# Tuning a minibinder against an EthD domain

A glutamate projects from a helix of the target, an EthD domain-containing protein from Pseudomonadota, beside a strip of nonpolar side chains. A 64-residue minibinder is modelled against this surface. All structures and binding changes here come from computation, and none has been measured.

Target sequence: MDKVIYAVWRKDGTSREEFNRILREEAAPKIAALDNVRGLRLNLQDAHVVRAEPLRQTATDPQIDAGVQVWMDVSHDAFRKPIDDILAGISKNIGAWQVTESAIIPNSKHPPCAGERTAGWSQFCYLQKPERLSYDEWRDHWQNSHTRVGIDTQSNFEYRQHLVVRALVPGPKDYVAMVEECFPADAMDHPEVFFDAAGDPKKFEDNVRIMMKSCEGFIDMGDPQTIDVLPTSQYEIKRPVWK

Starting binder: MITVFVDANGKTPSEVFEEAVEILDKLRESGEVPESTIFSPRLRPNPERDLPGQSPYGYEFVFR

Structure prediction before any mutation:
Amino acid sequence: MDKVIYAVWRKDGTSREEFNRILREEAAPKIAALDNVRGLRLNLQDAHVVRAEPLRQTATDPQIDAGVQVWMDVSHDAFRKPIDDILAGISKNIGAWQVTESAIIPNSKHPPCAGERTAGWSQFCYLQKPERLSYDEWRDHWQNSHTRVGIDTQSNFEYRQHLVVRALVPGPKDYVAMVEECFPADAMDHPEVFFDAAGDPKKFEDNVRIMMKSCEGFIDMGDPQTIDVLPTSQYEIKRPVWK
Amino acid sequence: MITVFVDANGKTPSEVFEEAVEILDKLRESGEVPESTIFSPRLRPNPERDLPGQSPYGYEFVFR
Repeated sequence: MDKVIYAVWRKDGTSREEFNRILREEAAPKIAALDNVRGLRLNLQDAHVVRAEPLRQTATDPQIDAGVQVWMDVSHDAFRKPIDDILAGISKNIGAWQVTESAIIPNSKHPPCAGERTAGWSQFCYLQKPERLSYDEWRDHWQNSHTRVGIDTQSNFEYRQHLVVRALVPGPKDYVAMVEECFPADAMDHPEVFFDAAGDPKKFEDNVRIMMKSCEGFIDMGDPQTIDVLPTSQYEIKRPVWK
Repeated sequence: MITVFVDANGKTPSEVFEEAVEILDKLRESGEVPESTIFSPRLRPNPERDLPGQSPYGYEFVFR
């Protein structure tokens, strides 16, 4: 079973609300019905995540409008084409990457229900490798040092790291990873909740300090920026099932 | 609620963070904010990016 993560951009003149409706209510059921598709998850920037807007970070212009996560039997071009065609038909542009998923924290606190919005919100990230790092330096720090920081300093109750195997449909950027982290709703606009430090200003400052130091090891901020951070709602349209 | 902008030019994220903490500590000492005050860092275009010696981006800190 292969996992493919898409990035999709809405067509010019389409509102975000209308694009989200088309993707969730029209495209997603068609994708989920395909014989090759074993699972489908959407990451939508909808009205439920407006409080998180200050957390948005942009490294891709225009920024990605939605993430689409597809588990499929075969990701080879001819087998994947029906999925690509559905997404391309509703989008200005798409990108697609074959990925390996590492489930650092599976969501046991608020298990996704098919077709419903998952409780909380999902911070969905696309990562480019900073030019100053070799691939091995970047990957080693991100997986072997930063992972523990992501566990210990935050209130996330889902944490999934995706290493890119190869680009399937080239996007505007050479992404090397995608990250999904689900947080309590109040983490959108209460940084003390985000950093698991409500009522503890000292713990808050310590956790932010640890996080910023760790991010220096695999991210460039602002010149150039190498991370896209999308505040999203998670919608599990079809739960992945292993044969 | 107090908002400050910290320029990121030639600084690591850790250096920007420590600069923000130094400002916050001064505000606590002067009584302008409570000791319990926390902050939200946000990457933003530098509002003064057209001035000499300014970088295009920095961090906005909201103290509350």

That glutamate, the target's Glu216, accepts hydrogen bonds from binder Thr12 and Ser14. The binder's helix also forms salt bridges with target Glu205 and Arg209, while its second strand rests on target Phe204 and Val208. Each mutant is built on and compared with the working design, the best binder so far.

## 1. R42M and L43R

What R42M and L43R produce together is essentially unaltered predicted binding. On the binder's second strand, Met42 rests on target Pro54 as arginine did. Binder Arg43 keeps leucine's contact with target Gln225 and adds a hydrogen bond to it, but the pair brings no net gain and is dropped.

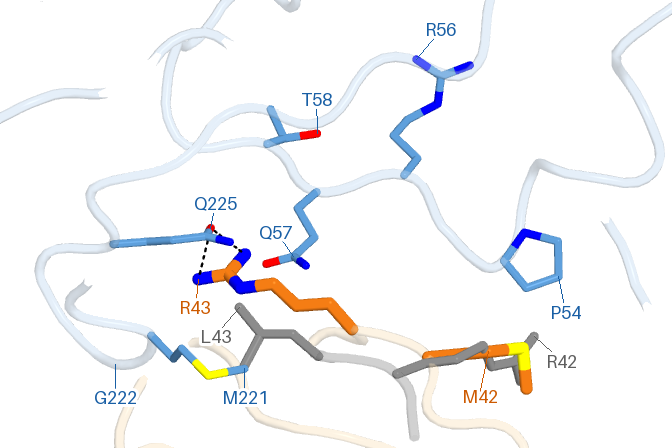
R42M and L43R near target Pro54 and Gln225, with old side chains gray, new ones orange and target residues blue. Each close-up shows one of several predicted models, with close polar atoms joined by dashes; the description keeps to bonds found in a majority of the models.

## 2. E18D and R28K

Consider E18D with R28K, a pair predicted to worsen binding greatly. In the working design, helix residues Glu18 and Arg28 form salt bridges with target Arg209 and Glu205, respectively. The mutant cannot be placed reliably and is discarded. Both swaps preserve charge but shorten the side chain, so reach may matter at one or both positions.

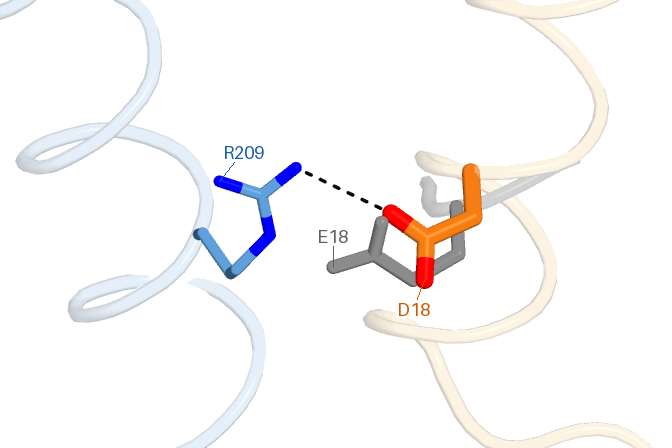
E18D beside target Arg209.

## 3. T12N

T12N seems to diminish modelled affinity. Binder Thr12, in the loop before the helix, lies against target Glu216 and hydrogen-bonds to it. Asparagine is also polar, but its different shape may suit this spot less well; the mutant's placement is too uncertain to tell. Threonine stays.

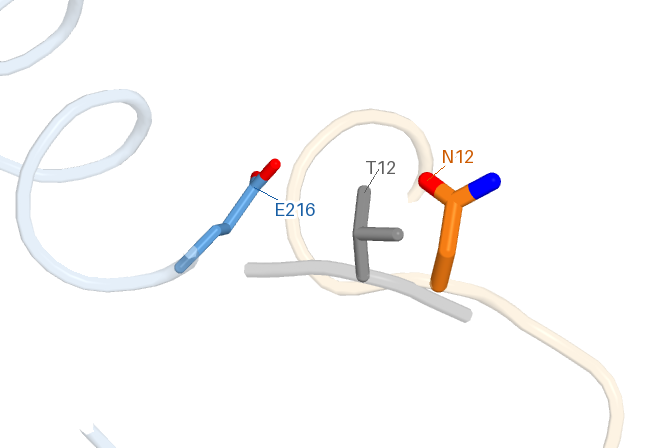
T12N near target Glu216, with the mutant laid onto the working design's pose.

## 4. S40L

What S40L yields in the model is much the same binding. On the binder's second strand, Ser40 only grazes target Pro191, whereas the larger leucine settles against it. Binder Phe17 and Phe39 gain contacts while Thr12 and Pro13 lose some, perhaps an even trade. The swap is not kept.

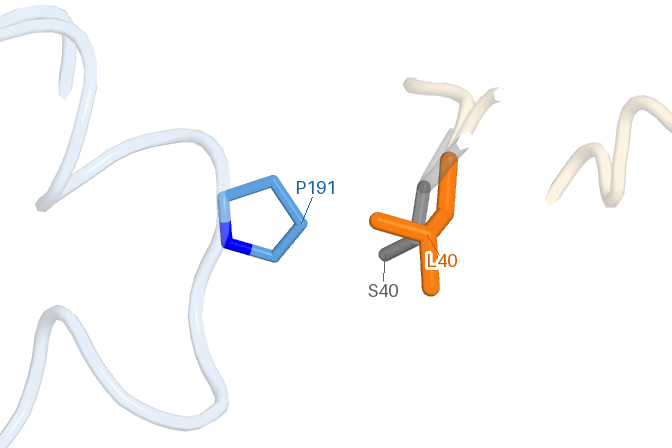
S40L beside target Pro191.

## 5. F17K

Consider F17K, which is expected to weaken binding sharply. From the binder's helix, Phe17 lies across target Glu205, Val208 and Arg209. The lysine mutant finds no dependable position, plausibly because it brings a positive charge to a nonpolar patch beside an arginine. Phenylalanine remains.

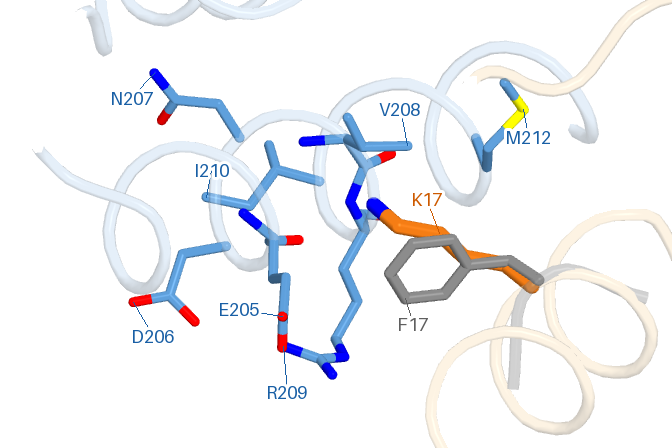
F17K overlaid on the working design's pose, near target Glu205, Val208, Arg209 and Met212.

## 6. R42Y

R42Y appears to leave computed affinity intact. The tyrosine keeps the second strand's contact with target Pro54 and also reaches Leu55, while binder Arg44 gains a hydrogen bond to the Pro54 backbone. These additions bring no evident benefit, so the working design stands.

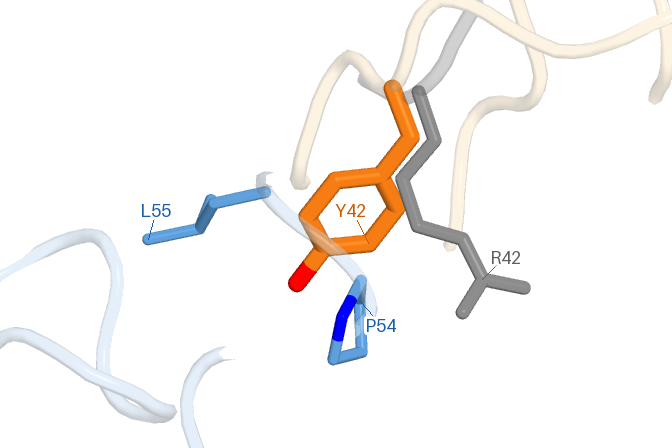
R42Y beside target Pro54 and Leu55.

## 7. E22K

What E22K produces, where the target is concerned, is little predicted change. Neither glutamate nor lysine at this position on the binder's helix holds a lasting target contact, which probably explains why reversing the charge is tolerated. Glu22 is retained.

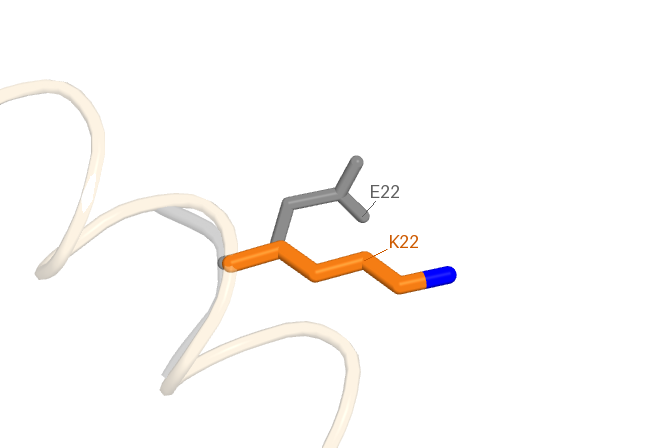
E22K, with no target residue close enough to be drawn.

## 8. S14G

Consider S14G, which makes modelled binding far worse. Near the start of the binder's helix, Ser14 hydrogen-bonds to target Glu216 through both backbone and side chain. Glycine removes the hydroxyl and tends to loosen helices, and either effect could explain why this mutant has no convincing fit. Serine stays.

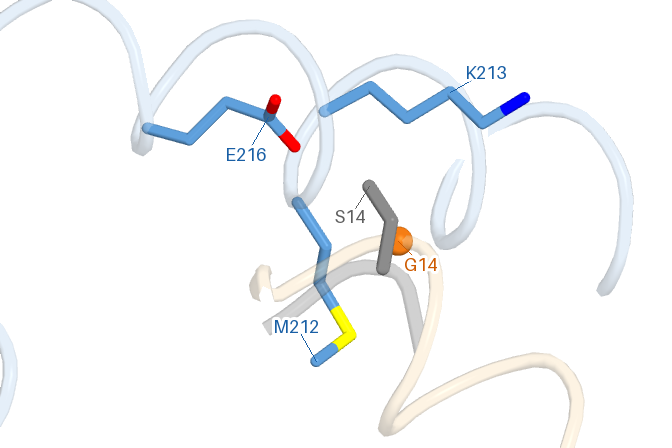
S14G near target Met212, Lys213 and Glu216.

## 9. I38N

I38N seems to lower predicted affinity. Ile38, on the binder's second strand, nestles among target Pro191, Glu192, Pro201 and Phe204. With asparagine the binding arrangement becomes uncertain, suggesting that a polar amide is a poor match for this largely nonpolar patch. The swap is rejected.

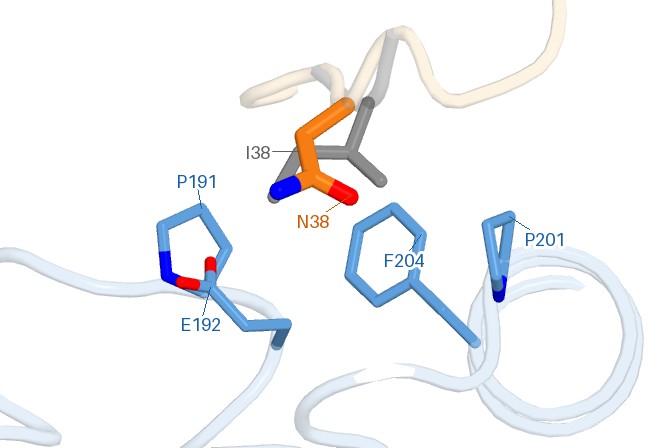
I38N among target Pro191, Glu192, Pro201 and Phe204.

## 10. R28H and F39L

What R28H and F39L give is weaker computed binding. Beforehand, Arg28 on the binder's helix pairs with target Glu205, and Phe39 on its second strand covers target Phe204 and Val208. The mutant has no trustworthy placement and is set aside. A shorter, mostly neutral histidine, a smaller leucine, or both could be responsible.

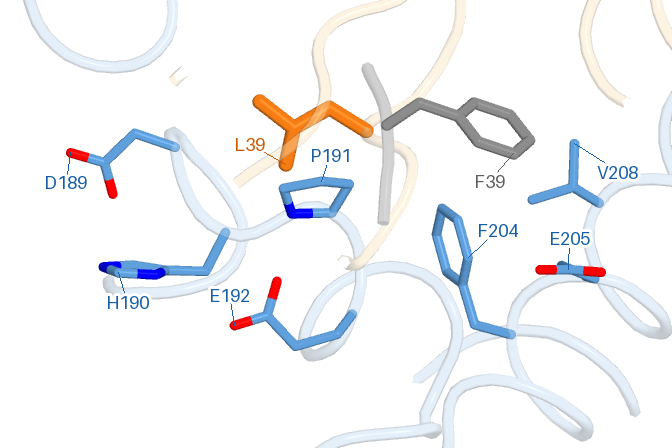
F39L superimposed on the working design's pose, near target Phe204, Glu205 and Val208.

## 11. F17L and L24F

Consider F17L with L24F, which together reduce expected binding severely. Both sit on the binder's helix, where Phe17 contacts target Glu205, Val208 and Arg209, and Leu24 just brushes Glu205. The mutant's position on the target is unresolved, and lost bulk at 17 cannot be separated from possible crowding at 24. The working design is unchanged.

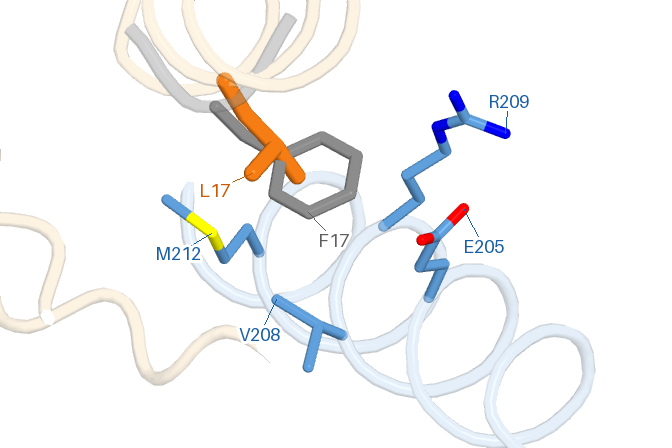
F17L near target Glu205, Val208, Arg209 and Met212.

## 12. R44E

R44E seems to leave modelled affinity about where it was. Arg44, on the binder's second strand, only skims target Pro54, and glutamate makes no stable contact, so the position looks peripheral. Elsewhere, binder Glu18 gains packing against target Arg209 while binder Tyr59 loses it against target Met221. The swap is not adopted.

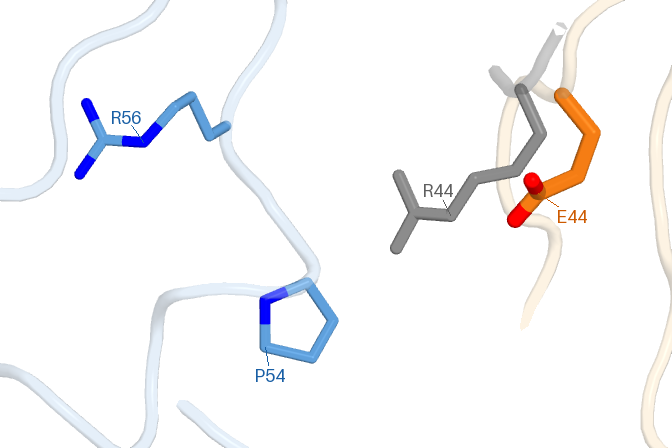
R44E near target Pro54 and Arg56.

## 13. P41Y

What P41Y produces is much tighter predicted binding. Pro41, on the binder's second strand, has no persistent target contact, but tyrosine reaches target Val208 and Met212, and binder Phe17 now meets Met212 too. The ring probably fills unused nonpolar space, and removing proline may also help the strand. This mutant becomes the working design.

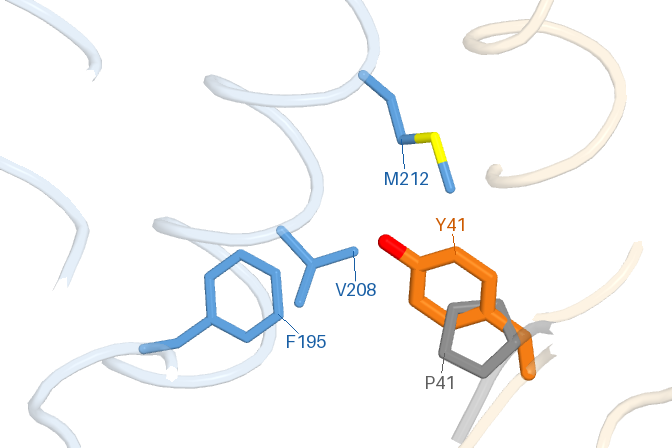
P41Y near target Phe195, Val208 and Met212.

## 14. V21L

Consider V21L, which worsens binding in the model. On the binder's helix, Val21 hardly reaches target Glu205 and Arg209, while leucine presses on both. However, binder Phe17 loses target Arg209 and binder Tyr41 loses target Met212, so the extra bulk may displace more useful contacts. Valine stays.

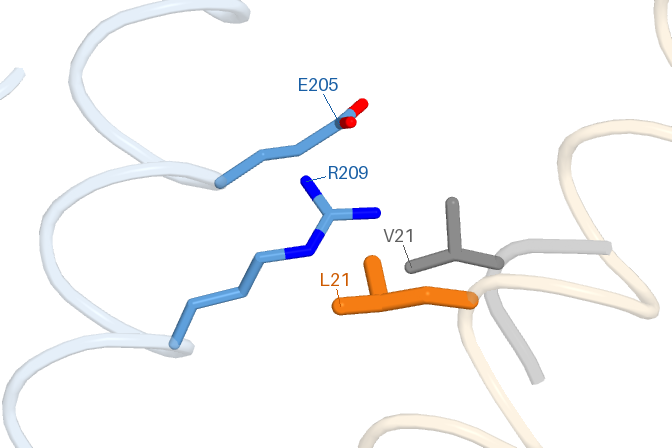
V21L beside target Glu205 and Arg209.

## 15. A8L

A8L seems to enhance computed affinity. In the binder's loop, Ala8 makes no consistent contact, whereas leucine extends to target Gly222. Binder Leu43 and Tyr57 gain contact with target Pro224, and binder Arg42 hydrogen-bonds to the backbone of target Pro54. These gains apparently outweigh binder Thr12 releasing target Glu216 and binder Pro13 leaving target Met212. The swap is carried forward.

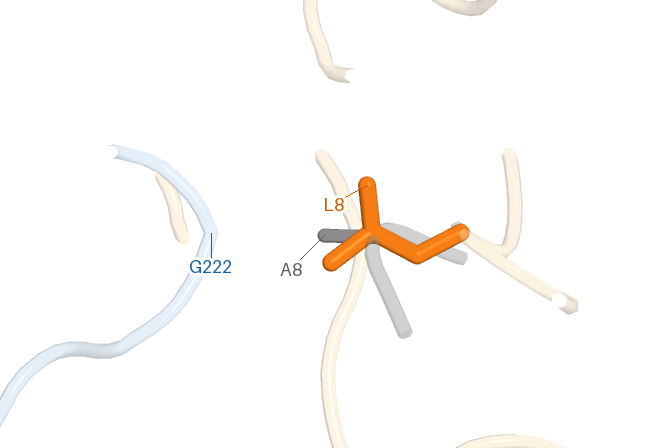
A8L beside target Gly222.

## 16. D7P and F17L

What D7P and F17L produce together is tighter predicted binding, and both are kept. Position 7, on the binder's first strand, has no regular target contact before or after. Binder Leu17 keeps phenylalanine's contacts with target Val208 and Met212 and adds Arg209. Neither swap can be credited alone. F17L fares badly in mutant 11, so its companion swap or the intervening changes probably matter.

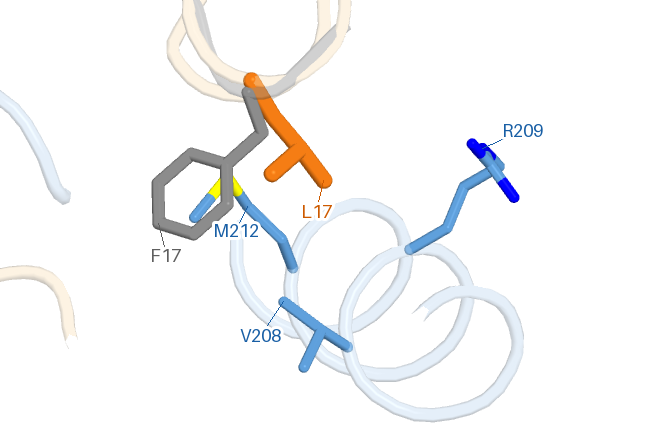
F17L beside target Val208, Arg209 and Met212.

## What this target wants

Mutant 16 is the best overall. It carries D7P, A8L, F17L and P41Y, and is predicted to bind far better than the start.

Final binder: MITVFVPLNGKTPSEVLEEAVEILDKLRESGEVPESTIFSYRLRPNPERDLPGQSPYGYEFVFR

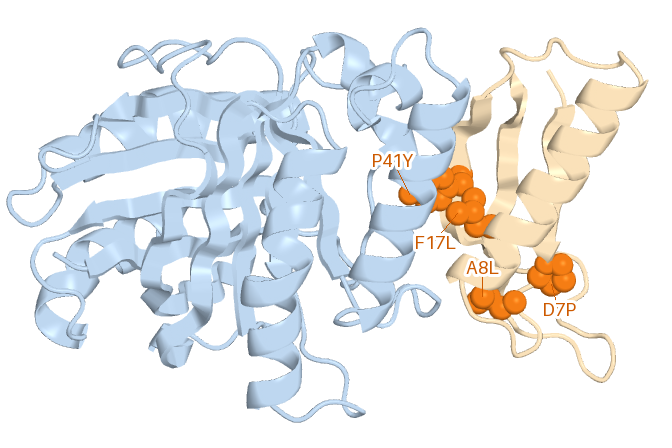
The final complex, with the target pale blue, the binder pale orange and side chains that differ from the start as orange spheres.

The predictions favor a nonpolar core over target Phe195, Phe204, Val208 and Met212. The binder supplies it with Ile38, Phe39, a hydrophobic residue at 17 (phenylalanine or leucine, depending on context) and Tyr41, the source of the largest gain. Binder Leu8 extends the interface to the target loop at Gly222.

Around that core, they favor binder Ser14 hydrogen-bonding to target Glu216, and the long, charged Glu18 and Arg28 facing target Arg209 and Glu205, although binder positions 18, 28 and 39 are tested only in paired swaps. They disfavor lysine at 17, glycine at 14, asparagine at 12 or 38, and leucine at 21. The swaps tried at binder positions 22, 40, 42, 43 and 44 make little predicted difference, even when they add contacts.